# Mutating a nanobody against a Chloroflexota aspartic protease family protein

The starting design was a nanobody (VHH) that sat against several strands and loops of a retroviral-like aspartic protease family protein from Chloroflexota, using mainly CDR2 and CDR3. All structures and effects described here come from a model and remain unverified by experiment.

Target sequence: MTPYSTEFDPPAAVVQIQVAGVVHTRPRVTISAILDTGADLTAVPETLAERLDLYPTERMAIEDVNGQTTIAHTYMVRLRIANKTISEHKVLLTGLDFGIIGHDLLNTFYVLLNGPESTFEMAETPSSY

Starting nanobody: QVQLVETGGGLVQAGGSLRLSCAASGNTRYIVVMGWYRQAPGKQRELVAAITSSGNTKYADSVQGRFTISRDNAKNAVYLQMNSLTPEDTAVYFCNAKKLLGPDSMDDYEYWGQGTQVTVSS

Numbering is sequential along each chain, rather than following an antibody scheme. The nanobody's Tyr37, Leu47, Ala50 and Lys98 gathered around the target's Val23–His24 loop. In CDR2, Thr52, Ser54 and Asn56 hydrogen-bonded to target Glu88, and Lys58 paired with target Asp53. In CDR3, Met106 lay across the target's strands, while Asp107 and Asp108 formed salt bridges with its arginines.

Each variant was built from, and compared with, the best design so far, called the reference.

## 1. K58R/D104N

When K58R/D104N was introduced into the starting design, predicted binding improved. In CDR2, Arg58 kept the lysine's contacts with target Val23, Tyr55 and Asp53. In CDR3, Asp104 had only hydrogen-bonded through its backbone to target Arg80. Asn104 kept that bond, touched Lys84, and added hydrogen bonds to Asn83 and Thr85.

An amide can donate hydrogen bonds to backbone carbonyls, which a carboxylate cannot. That could explain the gain, but neither mutation was tested alone. Both were carried forward into the new reference.

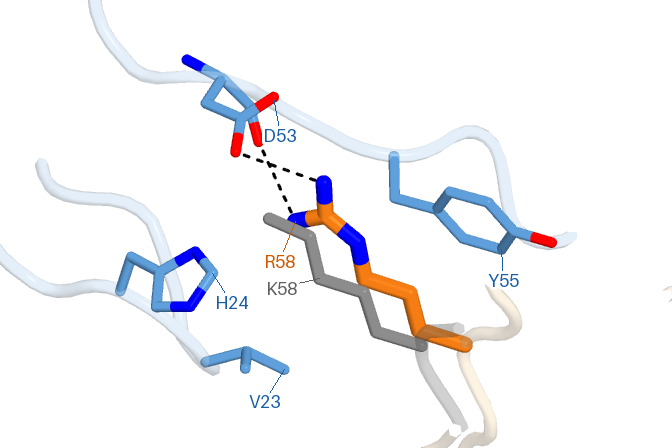
K58R, with the old side chain in gray, the new one in orange, and target Val23, His24, Asp53 and Tyr55 in blue. In every panel, a dashed line is a polar contact in that particular model; the text goes by what most predictions agree on, which may be fewer bonds.

## 2. T52G/D107H

Per the model, binding after T52G/D107H moved sharply downward, and the variant could not be placed reliably. Thr52 in CDR2 had rested against target Glu88 and hydrogen-bonded to it, while Asp107 in CDR3 had paired with target Arg26 and Arg28. Glycine has no hydroxyl and histidine no negative charge, so either change could have been responsible.

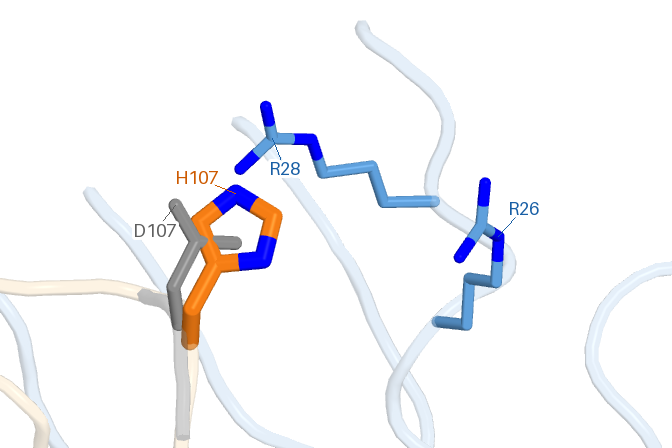
D107H beside target Arg26 and Arg28.

## 3. S53A/S105G

S53A/S105G was predicted to destabilize the complex. Position 53 in CDR2 only grazed target Glu88, and position 105 in CDR3 only grazed target Thr85, before and after. However, the nanobody's Asn104 lost its side-chain hydrogen bonds to the target backbone, and Met106 lost contact with Thr85. Glycine may have loosened CDR3, though its effect was not separated from the alanine's.

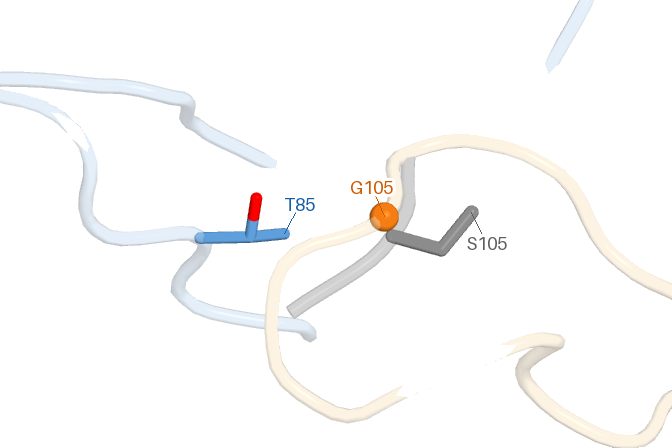
S105G beside target Thr85.

## 4. Y59D

With Y59D in the reference, predicted binding held about steady. Tyr59 in CDR2 had hydrogen-bonded through its backbone to target Tyr55, which Asp59 merely brushed. Neither that bond nor the aromatic ring appeared essential. The reference stayed as it was.

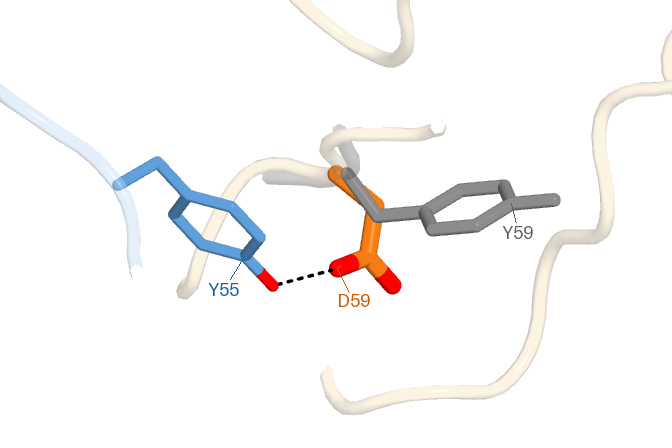
Y59D beside target Tyr55.

## 5. A50N

Modelled binding after A50N fell steeply. Ala50 in CDR2 had fitted against target Val23, but Asn50 made only marginal contact. The nanobody also lost the Leu47 contact with Val23, the Tyr37 hydrogen bond to His24 and the Arg58 bond to the Asp53 backbone. New hydrogen bonds to target Glu88 and Arg28 did not compensate. A polar amide was probably a poor neighbor for the hydrophobic valine.

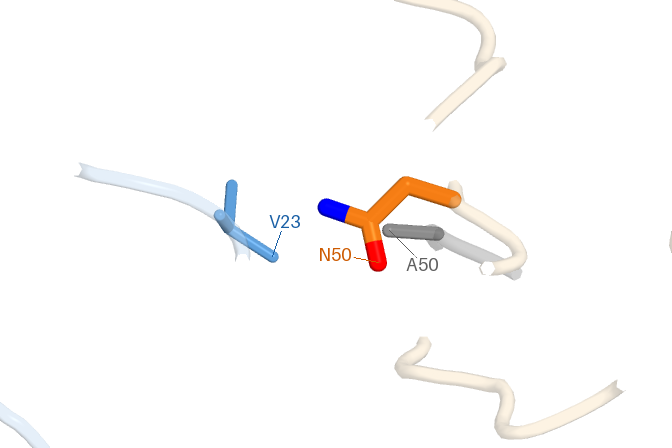
A50N beside target Val23.

## 6. R58W/S105R

The computed effect of R58W/S105R was a less stable complex. Trp58 still lay against target Tyr55, but gave up Val23 and the salt bridge and hydrogen bond with Asp53. Arg105, like the serine, hardly reached target Thr85, and the nanobody's Tyr37 lost its bond to His24. The missing charge pair is a plausible cause, although Arg105 may have contributed.

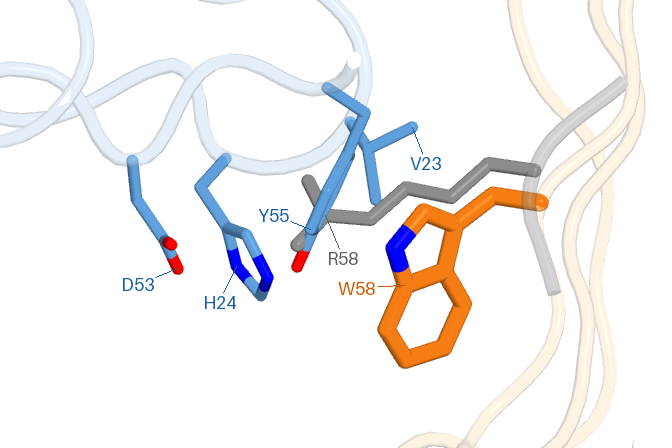
R58W with target Val23, His24, Asp53 and Tyr55.

## 7. T52H

When T52H was introduced, predicted binding declined severely, leaving no trustworthy pose to inspect. The mutation removed the threonine that touched and hydrogen-bonded to target Glu88. Histidine can also donate a hydrogen bond, but its ring is larger and differently shaped. Together with the earlier glycine variant, this suggested a need for a compact donor here.

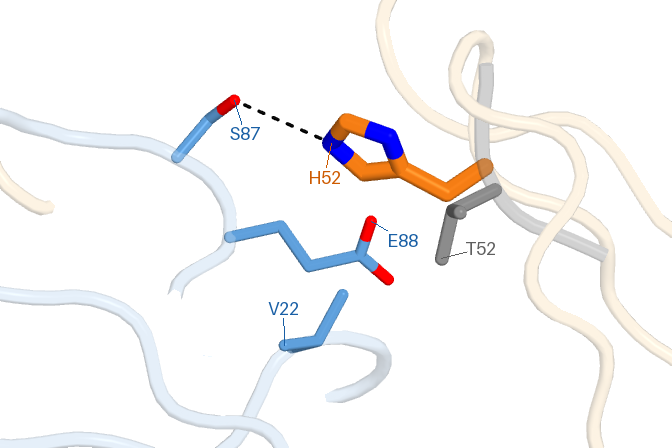
T52H with target Val22, Ser87 and Glu88.

## 8. D107E

In the model, D107E moved binding neither up nor down to any clear degree. Glu107 kept the aspartate's salt bridges with target Arg26 and Arg28, whose long, flexible side chains presumably accommodated the extra methylene. The reference kept Asp107.

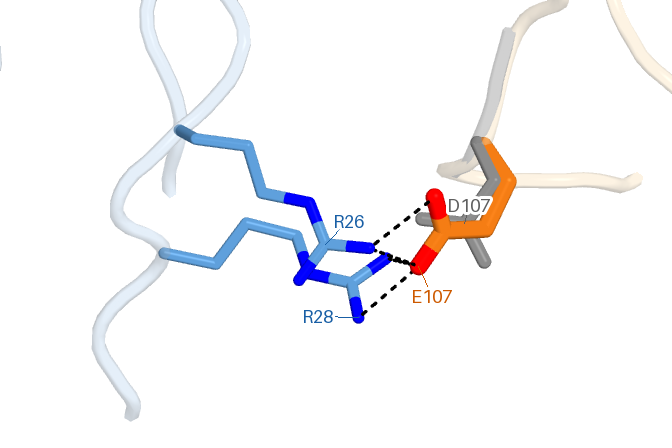
D107E beside target Arg26 and Arg28.

## 9. R58F/M106L

R58F/M106L destabilized the modelled complex. Phe58 touched target Val23, Tyr55, Thr57 and Met76, but could not pair with Asp53. Leu106 covered much the same strand surface as methionine, adding Val19 and Ala20 while losing Thr85 and the backbone hydrogen bond to Arg78. The nanobody's Ala50 also lost Val23, and Asn104 lost Asn83.

Both variants with an aromatic residue at 58 fared worse, which suggested that the positive charge mattered, but each carried a second mutation.

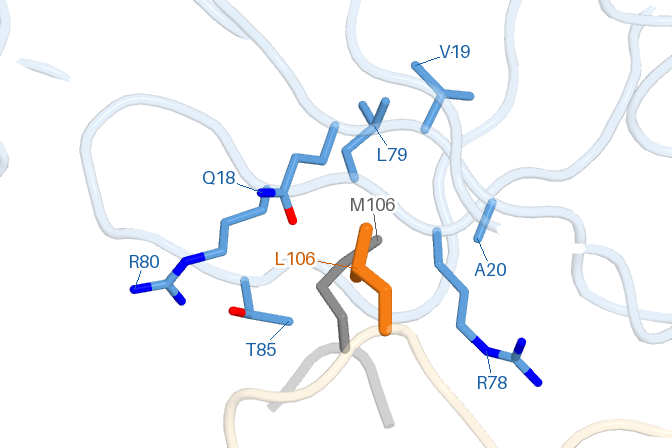
M106L with target Gln18, Val19, Ala20, Arg78, Leu79, Arg80 and Thr85.

## 10. A50V

With A50V, predicted binding stayed roughly level, and the mutation was not kept. Like asparagine, valine only skimmed target Val23, and it also cost the Tyr37–His24 bond and the Leu47–Val23 contact. Those shared losses were therefore unlikely to explain the A50N result by themselves. Since the two side chains are similar in size, polarity seemed the more likely difference.

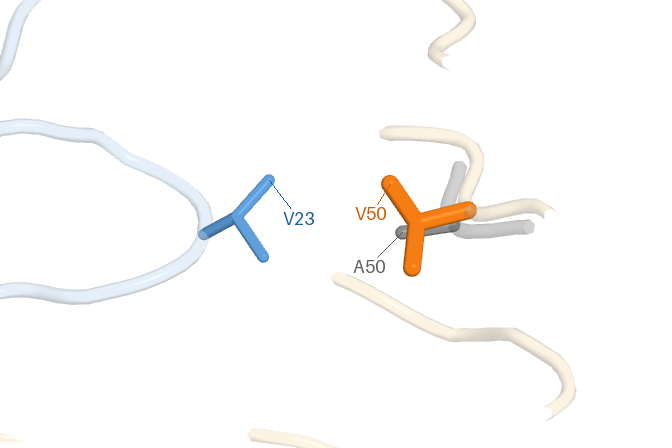
A50V beside target Val23.

## 11. Y59K

Per the model, binding after Y59K dropped heavily, and the nanobody's placement became uncertain. Tyr59 had contributed only its backbone hydrogen bond to target Tyr55, and aspartate had been tolerated, so the contacts did not explain this result. A positive charge next to the nanobody's Arg58 may have been unfavorable, but that is speculation.

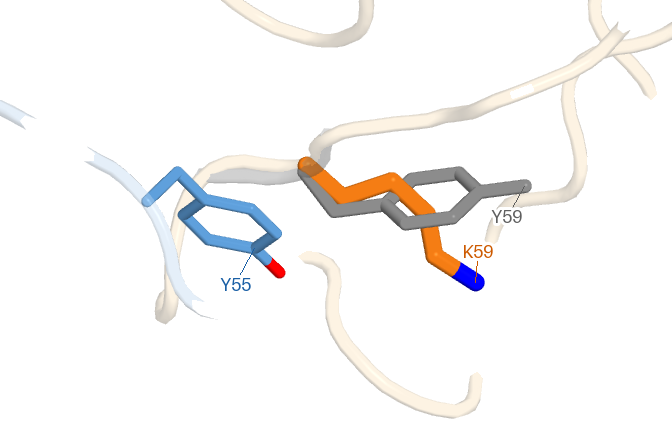
Y59K, laid onto the reference's pose, beside target Tyr55.

## 12. M106F

M106F was predicted to stabilize the complex. Phe106 kept methionine's contacts with target Gln18, Arg28, Arg78, Leu79 and Arg80, along with the backbone hydrogen bond to Arg78. It gave up Thr85 but reached Val19 and Ala20. Leucine had reached those too, so the advantage may have come from a broad, rigid ring lying against the strands and arginine side chains.

Elsewhere, the nanobody's Asp108 gained a salt bridge with Arg26 and Thr52 met Val22, while Val33, Tyr37 and Lys98 each lost a contact along target residues 22–24. This variant became the reference.

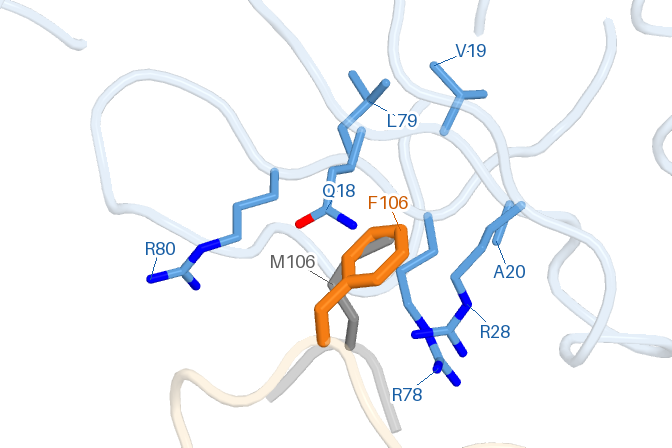
M106F with target Gln18, Val19, Ala20, Arg28, Arg78, Leu79 and Arg80.

## 13. D108S

Once D108S was introduced, predicted binding declined drastically, and the model found no convincing arrangement. Asp108 in CDR3 had hydrogen-bonded to target Thr25 and formed salt bridges with Arg26 and Arg78. Serine is shorter and neutral, so it probably could not hold those arginines.

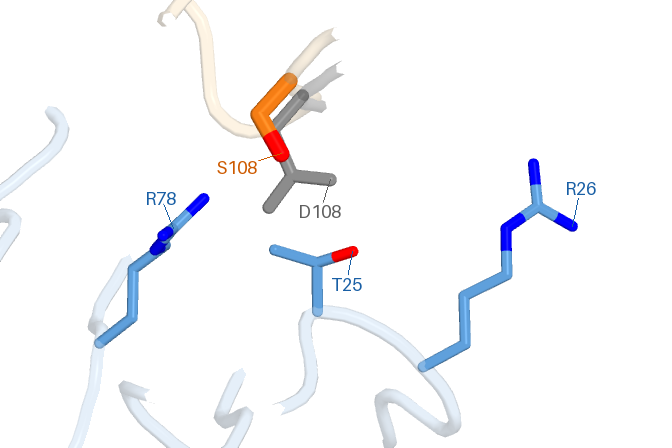
D108S with target Thr25, Arg26 and Arg78.

## 14. S54T/L100V

Modelled binding after S54T/L100V moved downward. In CDR2, Thr54 kept a side-chain hydrogen bond to target Glu88 and pressed against it, but lost serine's backbone bond. In CDR3, Leu100 had lightly brushed target Arg78 and Ser87, and Val100 brushed only Arg78. The nanobody's Thr52 also lost Val22, although Tyr37, Lys98 and Phe106 gained contacts. Either new branched side chain may have strained its loop.

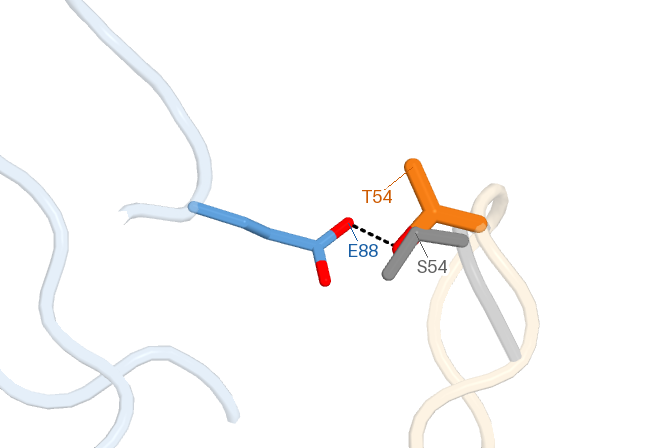
S54T beside target Glu88.

## 15. S53T

S53T left the predicted stability of the complex essentially unchanged. Both serine and threonine sat at the edge of the interface, scarcely meeting target Glu88, so the added methyl group apparently had little to gain or disturb. The reference kept Ser53.

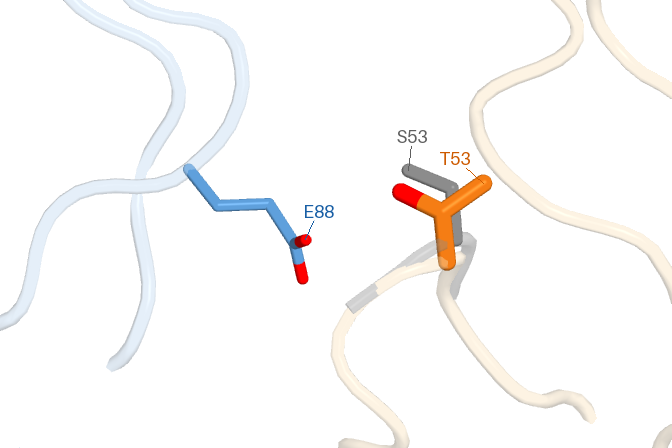
S53T beside target Glu88.

## The final design

The best design was variant 12, carrying K58R/D104N/M106F. It was predicted to bind far better than the starting nanobody, with a confidently modelled interface.

Final nanobody: QVQLVETGGGLVQAGGSLRLSCAASGNTRYIVVMGWYRQAPGKQRELVAAITSSGNTRYADSVQGRFTISRDNAKNAVYLQMNSLTPEDTAVYFCNAKKLLGPNSFDDYEYWGQGTQVTVSS

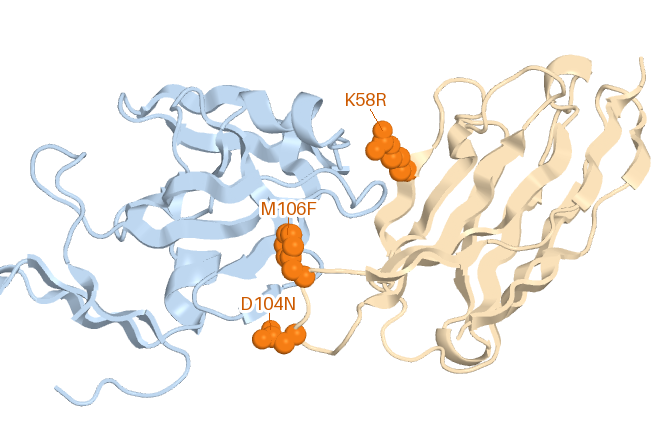
The final complex, with the target in pale blue, the nanobody in pale orange, and side chains that differ from the start as orange spheres.

## What this target wants

In CDR3, the predictions favored phenylalanine at 106, spread over the target's strands around Val19 and Arg78. They also favored acids facing its arginines: aspartate at 108, and aspartate or glutamate at 107. Asn104, which bonded to the target backbone at Asn83 and Thr85, was favored together with Arg58, which paired with target Asp53.

In CDR2, the predictions favored small hydroxyl side chains, Thr52 and Ser54, against target Glu88, and a small nonpolar residue at 50 beside target Val23. Position 53 tolerated threonine, and position 59 tolerated aspartate.

The clearest things to avoid were asparagine at 50, histidine at 52, lysine at 59 and serine at 108. Aromatic residues at 58 and replacements for Ser105 also looked unfavorable, though these were only tested in pairs.